# Editing a nanobody against HICA

The target was the HICA protein: MSEEQDQLYEKLKRNLGNPKFKDVEEALVKHGFRLEQNSGKATHFTISCDVPNFFGPFDNRTIVKHSKNLIPPYGKRALSYIERMRNL

The starting nanobody, numbered sequentially along its chain, was: QVKLEESGGGSVQTGGSLRLTCAASGRTSSIIIRGWFRQAPGKEREFVSGILRNGQITGYADSVKGRFTISRDNAKNTVDLQMNSLKPEDTAIYYCAAAYSVAGYFKPEGYDYWGQGTQVTVSS

Folding the sequences together gives this model.
């Protein structure tokens, strides 16, 4: 992982109790994910990437933004995908 | 820093085979994806194939599917491209590349490091 990838990963890990959407987005994008707003739902975003078969059929890829934050389960979801990417 | 060095290029007849090798040195543990690109005269550099650190193949260009095989050897820190059933259209400079991120792995802009290239020439 690059130095910037490591820094963003560690910052997200430290702040899982109160995750900020911007920090989650930056960490995801730098690790090679896309984060796209769902059609018709301003607060719902879908995590995707270019790696074939990265996500399984039962993986939940949605995170929901509440103001500038995420509730902790969405931060943990994003971190788990980042960890999967880092271990490829 | 990562350094990439291609070898194995040369001239062969149509239907022949070549094996290209990309050796990586430096801080390679941070590289998540390695790929092969090629550039024919008068054309843009195009994706040929990619392979992840874990050995998963990301894909092949349609023009080479079934004829080219990408593989990696973690002990030697090499990535190979076995090219079979070569055609004159495969004539190009072949480049290996490496990246920290999988985003846009099918485009040259998705890669952080490049080798200097090796010429492959396929005669009629």
């Amino acid at each position: 992982m690059s130095e910037e990838q490591d820094q963003l990963y560690e910052k997200l890990k430290r702040n899982l109790g109160n995750p900020k959407f911007k920090d989650v987005e930056e960490a995801l994008v730098k690790h090679g994910f896309r984060l796209e707003q769902n059609s018709g739902k301003a607060t719902h975003f879908t995590i995707s990437c270019d790696v074939p078969n990265f996500f399984g059929p039962f993986d939940n890829r949605t995170i929901v933004k509440h103001s500038k934050n995420l509730i902790p389960p969405y931060g943990k979801r994003a971190l788990s995908y980042i960890e999967r990417m880092r271990n490829l | 820093q990562v350094k990439l060095e291609e070898s194995g290029g040369g001239s062969v007849q149509t239907g022949g085979s070549l094996r290209l090798t990309c050796a990586a040195s430096g801080r390679t543990s941070s590289i998540i994806i390695r790929g092969w690109f090629r550039q024919a005269p008068g054309k843009e550099r195009e994706f040929v194939s990619g392979i992840l650190r874990n050995g998963q193949i990301t894909g092949y260009a349609d023009s080479v599917k079934g004829r080219f095989t990408i593989s990696r050897d973690n002990a030697k820190n090499t990535v190979d491209l076995q090219m079979n059933s070569l055609k004159p259209e495969d004539t190009a400079i072949y480049y290996c590349a490496a990246a920290y991120s999988v985003a846009g792995y099918f485009k040259p802009e998705g890669y952080d490091y490049w080798g200097q290239g090796t010429q492959v020439t396929v005669s009629s």

Every structure and binding outcome here was computed, with no experimental measurement behind it.

## The loops facing the target's two ends

The first mutant changed the nanobody's serine 30 to glycine, glutamine 56 to aspartate and alanine 103 to serine. It scored far below the parent sequence. Binder Ser30 had hydrogen-bonded to the backbone of target Met1, and Gln56 to that of target Pro52, while Ala103 had rested on target Gly32. The mutant had no reliable predicted placement, and no single edit could be blamed.

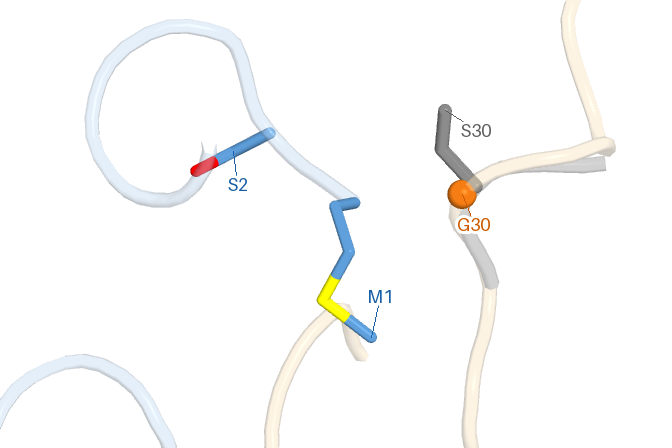
Serine 30 to glycine is overlaid on the parent's pose near target Met1 and Ser2, with the old side chain gray, the new residue orange and the target blue. The close-ups each come from a single predicted structure, whose polar contacts are dashed; some don't hold up in repeat predictions, and the text doesn't count them.

Next came arginine 53 to proline, tyrosine 100 to asparagine and tyrosine 105 to phenylalanine. Computed binding went down sharply. Binder Arg53 had hydrogen-bonded to the backbone of target Arg86 and Leu88. Proline cannot donate such bonds, which may be partly why no convincing complex emerged, though the other edits could have contributed.

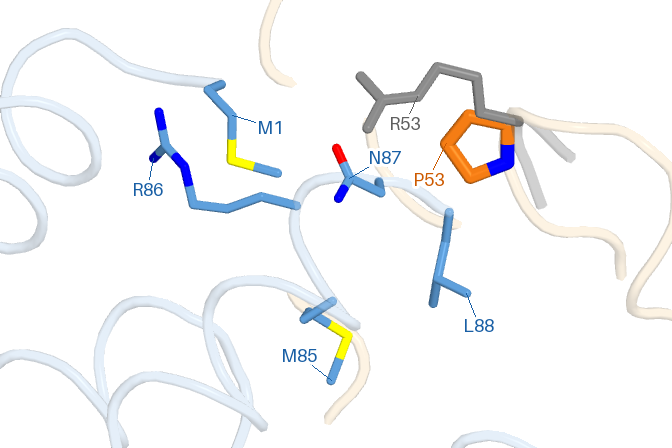
Arginine 53 to proline is shown with target Met85, Arg86, Asn87 and Leu88.

Then came a lone edit, tyrosine 100 to serine, and this mutant was predicted to bind more tightly. The tyrosine's contact with target Ser2 disappeared, but its hydrogen bond to target Gln5 survived, since that came from the backbone. In CDR1, the first binding loop, Ser29 took over from Ser30 in bonding to the backbone of target Met1. Removing the bulky ring perhaps let the target's N-terminus settle more comfortably. This became the parent sequence.

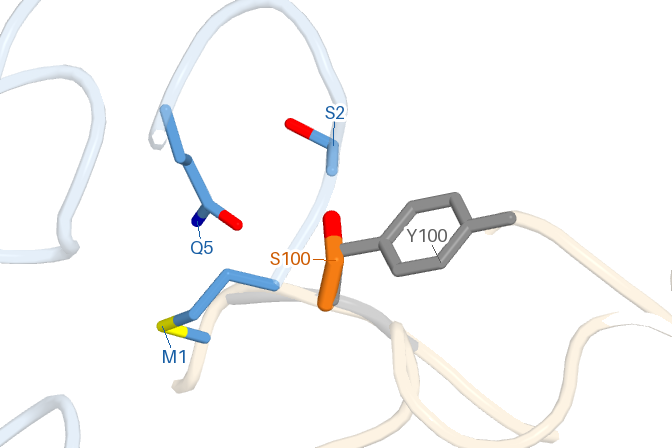
Tyrosine 100 to serine is shown with target Met1, Ser2 and Gln5.

The following mutant combined arginine 53 to tyrosine, glutamine 56 to lysine and serine 100 back to tyrosine. It ranked far lower and could not be placed with confidence. It restored the less favored residue at 100 and replaced both CDR2 side chains that had bonded to the target's backbone, so several costs may have added up.

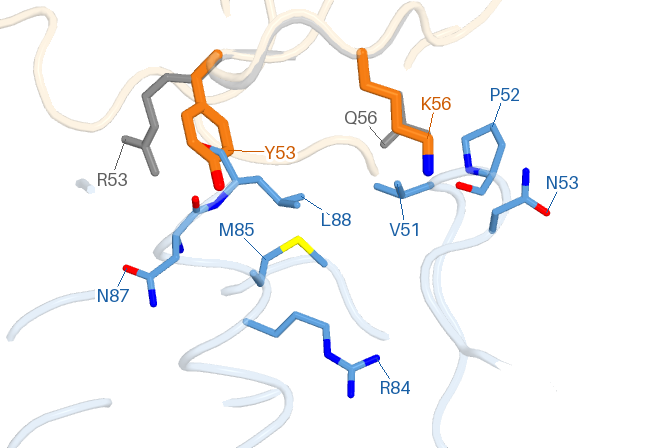
Arginine 53 to tyrosine and glutamine 56 to lysine are overlaid on the parent's pose near target Pro52, Met85 and Leu88.

## Around target Gly32, Asp50 and Met85

Serine 101 to glycine, alanine 103 to arginine and phenylalanine 106 to tryptophan together scored below the parent sequence. The new arginine bonded to the backbone of target Val29, and the tryptophan lay against target Asp50. Meanwhile, binder Leu52 came away from target Val51, and binder Val102 from target Met85. Glycine may also have loosened CDR3, but the mixed gains and losses gave no clear cause.

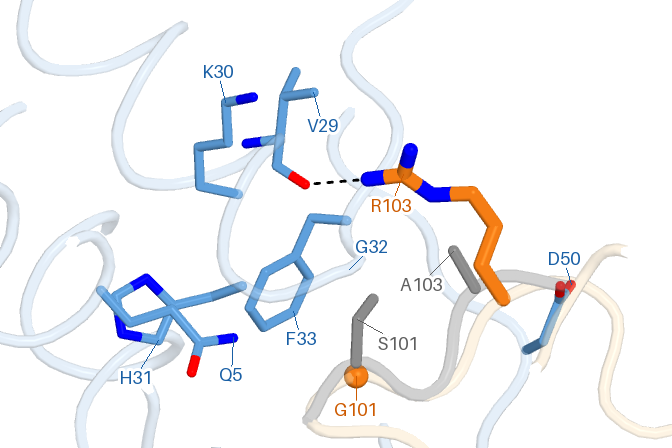
Alanine 103 to arginine and serine 101 to glycine appear with target Gln5, Val29, Gly32 and Asp50.

With tyrosine 105 to proline alone, the nanobody was predicted to bind more weakly. Proline still met target Asp50, but binder Ala103 left target Gly32, and binder Val102 traded target Met85 for Asp50. Proline restricts the backbone and offers less surface than an aromatic ring, so it probably altered how the loop sat.

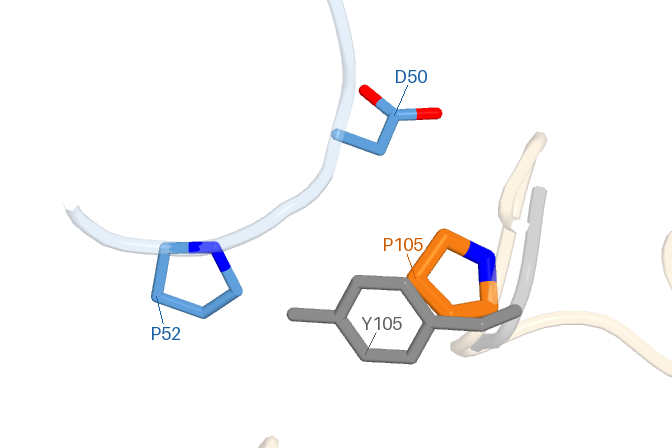
Tyrosine 105 to proline appears beside target Asp50 and Pro52.

Another mutant carried serine 30 to asparagine, isoleucine 32 to methionine and alanine 103 to glycine. It ranked lower. Both new CDR1 residues still touched target Met1, but binder Met32 lacked the isoleucine's contact with target Met85, and binder Gly103 only grazed target Gly32. Thinner nonpolar packing may have outweighed a new hydrogen bond from binder Ser101 to that same target glycine.

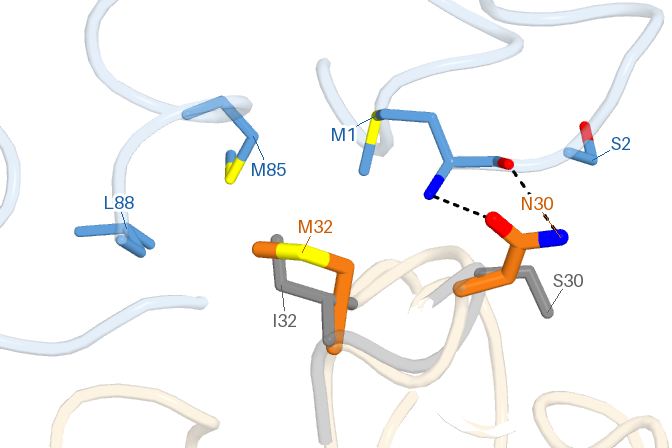
Isoleucine 32 to methionine and serine 30 to asparagine are drawn with target Met1, Ser2, Met85 and Leu88.

Changing tyrosine 105 to tryptophan left computed binding about level. The larger ring kept its contact with target Asp50, bonded to that residue's backbone and reached target Pro52. A second kind of aromatic residue was evidently tolerated, yet the extra contacts brought no clear gain, and the parent sequence kept its tyrosine.

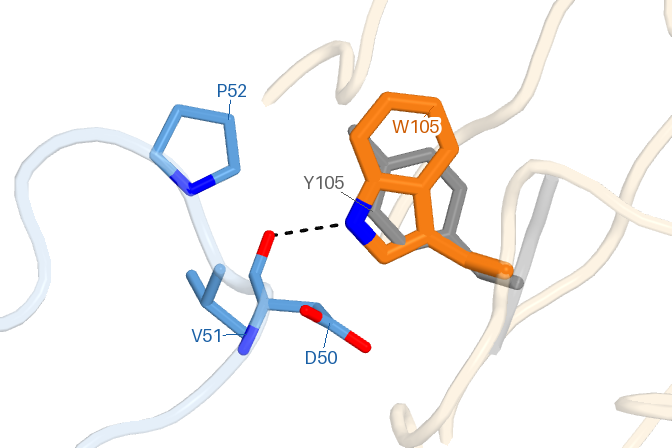
Tyrosine 105 to tryptophan is drawn with target Asp50, Val51 and Pro52.

## Target Val51 and the middle of CDR3

Leucine 52 to valine, valine 102 to glutamine and alanine 103 to threonine came next, and the mutant scored far below the parent sequence. Binder Leu52 and Val102 had both leaned on target Val51. Shortening one and making the other polar plausibly spoiled that hydrophobic patch, although there was no trustworthy structure to check.

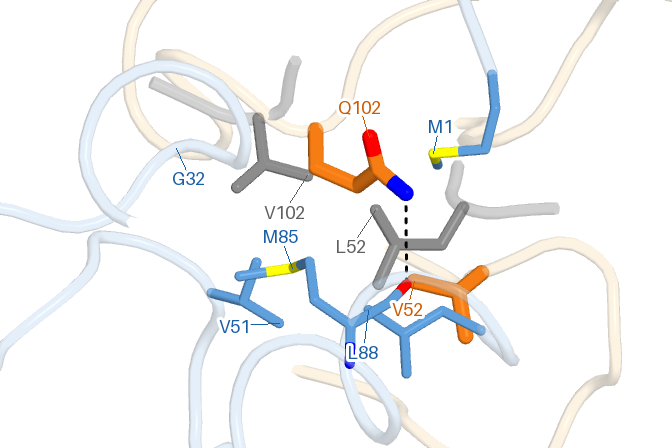
Valine 102 to glutamine and leucine 52 to valine are shown near target Gly32, Val51, Met85 and Leu88.

Serine 101 to valine ranked about the same as the parent sequence and was not kept. Like serine, valine only brushed target Gln5, Lys30, His31 and Gly32. Binder Leu52, Val102 and Ala103 lost their respective contacts with target Val51, Met85 and Gly32 at no evident cost, a warning against explaining other outcomes by those losses alone.

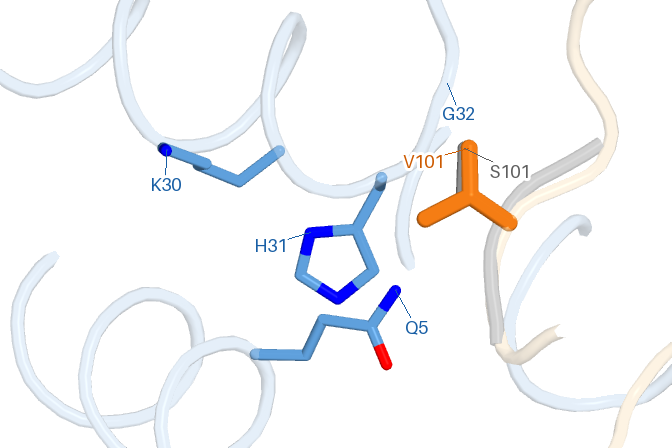
Serine 101 to valine is shown near target Gln5, Lys30, His31 and Gly32.

After serine 30 to threonine, valine 102 to phenylalanine and phenylalanine 106 to asparagine, predicted binding was far weaker. Binder Val102 had fitted against target Val51 and Met85, where a phenyl ring may have been too large. With simultaneous edits and no dependable placement, that remained a guess.

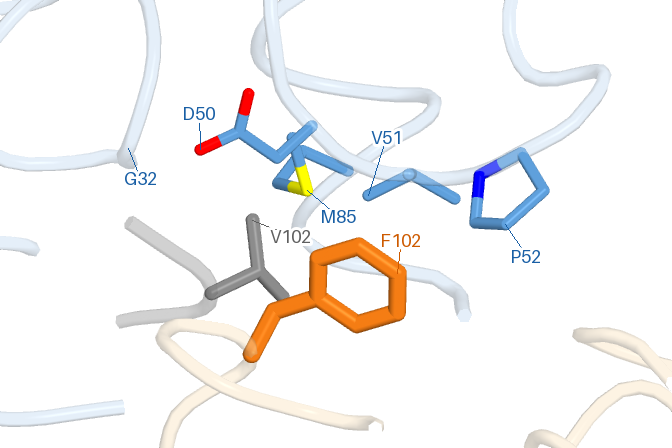
Valine 102 to phenylalanine appears among target Gly32, Asp50, Val51, Pro52 and Met85.

The next mutant joined alanine 103 to isoleucine, glycine 104 to arginine and phenylalanine 106 to tryptophan. Computed binding went up. Binder Ile103 stayed on target Gly32, Arg104 kept the backbone hydrogen bond to target Asp50, and Trp106 pressed against that aspartate, which phenylalanine had only skimmed. Binder Ser101 gained bonds to target Gln5 and the backbone of target Lys30, and binder Thr58 met target Pro52. Binder Leu52 and Val102 eased away from target Val51 and Met85, respectively.

Larger side chains and the loss of a flexible glycine may have steadied the loop. No edit earned the credit alone, and the same tryptophan had already appeared in a lower-ranked mutant. All three passed into the parent sequence.

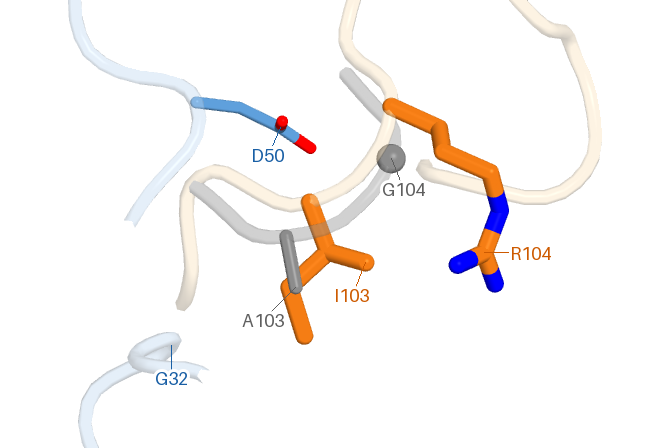
Alanine 103 to isoleucine and glycine 104 to arginine appear with target Gly32 and Asp50.

## Around target Pro52

Isoleucine 33 to phenylalanine, tyrosine 105 to leucine and proline 108 to serine ranked far lower, leaving the binding position uncertain. Of the three original residues, only Tyr105 had steadily touched the target, at Asp50 and Pro52. Losing its ring could have mattered, or the other edits could have disturbed the loops from within.

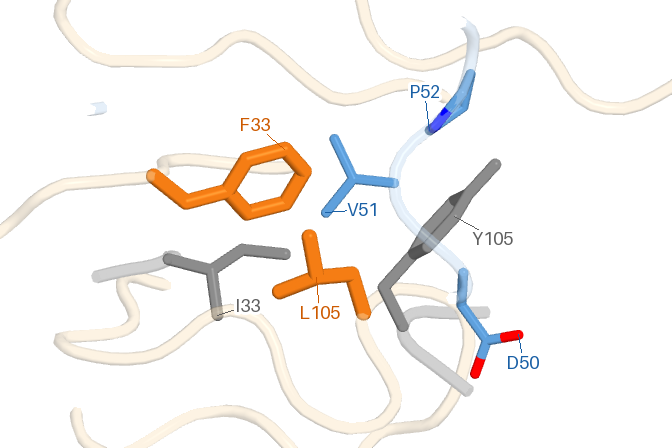
Tyrosine 105 to leucine and isoleucine 33 to phenylalanine are drawn near target Asp50, Val51 and Pro52.

With leucine 52 to phenylalanine, threonine 58 to aspartate and arginine 104 to glutamine, computed binding fell steeply, and no credible complex was found. Binder Thr58 had lain against target Pro52, a nonpolar ring likely to suit a carboxylate poorly. The edits also removed a positive charge near target Asp50 and added bulk near target Val51, so the cause stayed unresolved.

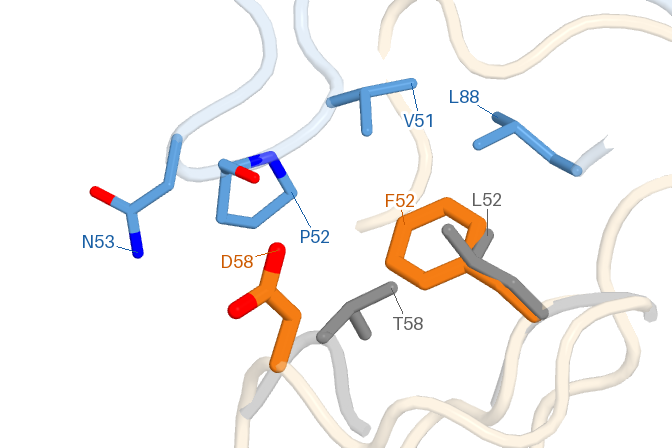
Threonine 58 to aspartate and leucine 52 to phenylalanine are overlaid on the parent's pose near target Val51, Pro52, Asn53 and Leu88.

## The target's N-terminus

Serine 100 to threonine scored about level with the parent sequence, which kept its serine. The backbone hydrogen bond to target Gln5 persisted, suggesting that either small side chain could sit there.

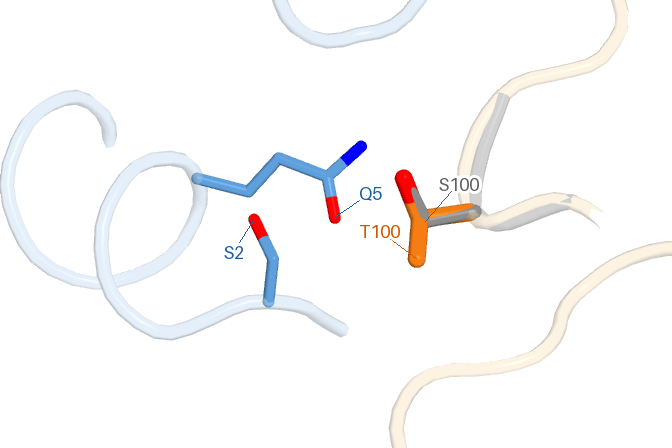
Serine 100 to threonine is shown beside target Ser2 and Gln5.

Serine 30 to lysine was predicted to bind far more weakly. Binder Ser30 had by then only lightly touched target Met1 and Ser2, so lost contacts hardly explained the drop. The mutant could not be placed reliably, but a long, charged side chain may have fitted poorly so close to the target's first residues.

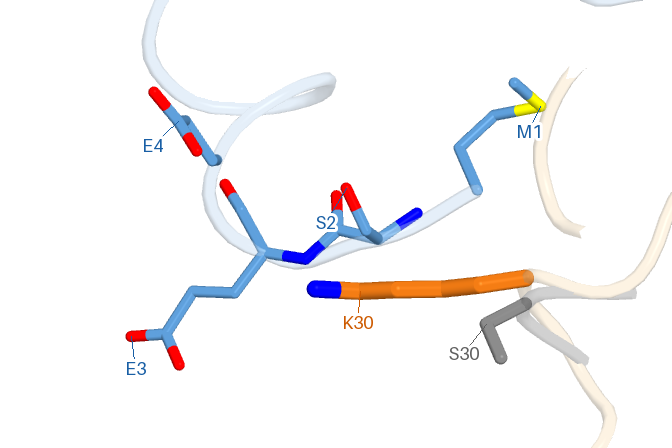
Serine 30 to lysine is overlaid on the parent's pose near target Met1, Ser2, Glu3 and Glu4.

## The whole interface

The best design carried tyrosine 100 to serine, alanine 103 to isoleucine, glycine 104 to arginine and phenylalanine 106 to tryptophan. It ranked far higher than the start, with a confidently predicted interface.

Its sequence was: QVKLEESGGGSVQTGGSLRLTCAASGRTSSIIIRGWFRQAPGKEREFVSGILRNGQITGYADSVKGRFTISRDNAKNTVDLQMNSLKPEDTAIYYCAAASSVIRYWKPEGYDYWGQGTQVTVSS

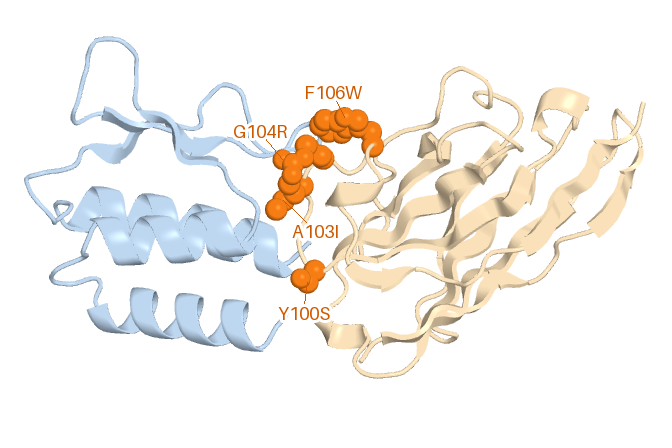
The final complex shows the target in pale blue and the binder in pale orange, with side chains that differ from the start as orange spheres.

So what did HICA want from a binder? In CDR3, the predictions favored a small serine or threonine at 100 and a tyrosine or tryptophan at 105, against target Asp50 and Pro52. They favored Ile103, Arg104 and Trp106 as a set, along target Gly32 and Asp50.

The favored design also kept compact hydrophobic side chains, with binder Ile32 on target Met85 and Leu88, and binder Val102 on target Val51. Its hydrogen bonds relied heavily on backbone atoms: binder Ser29, Arg53, Gln56 and Ser101 reached the target's main chain, while binder positions 100 and 104 used their own.

The clearest things to avoid in the binder were lysine at 30, tyrosine at 100 and proline at 105, each isolated by a single edit. Replacing Arg53, Gln56, Leu52 or Val102 always accompanied a large fall in predicted binding, but only alongside other edits, so the case for keeping each was less certain.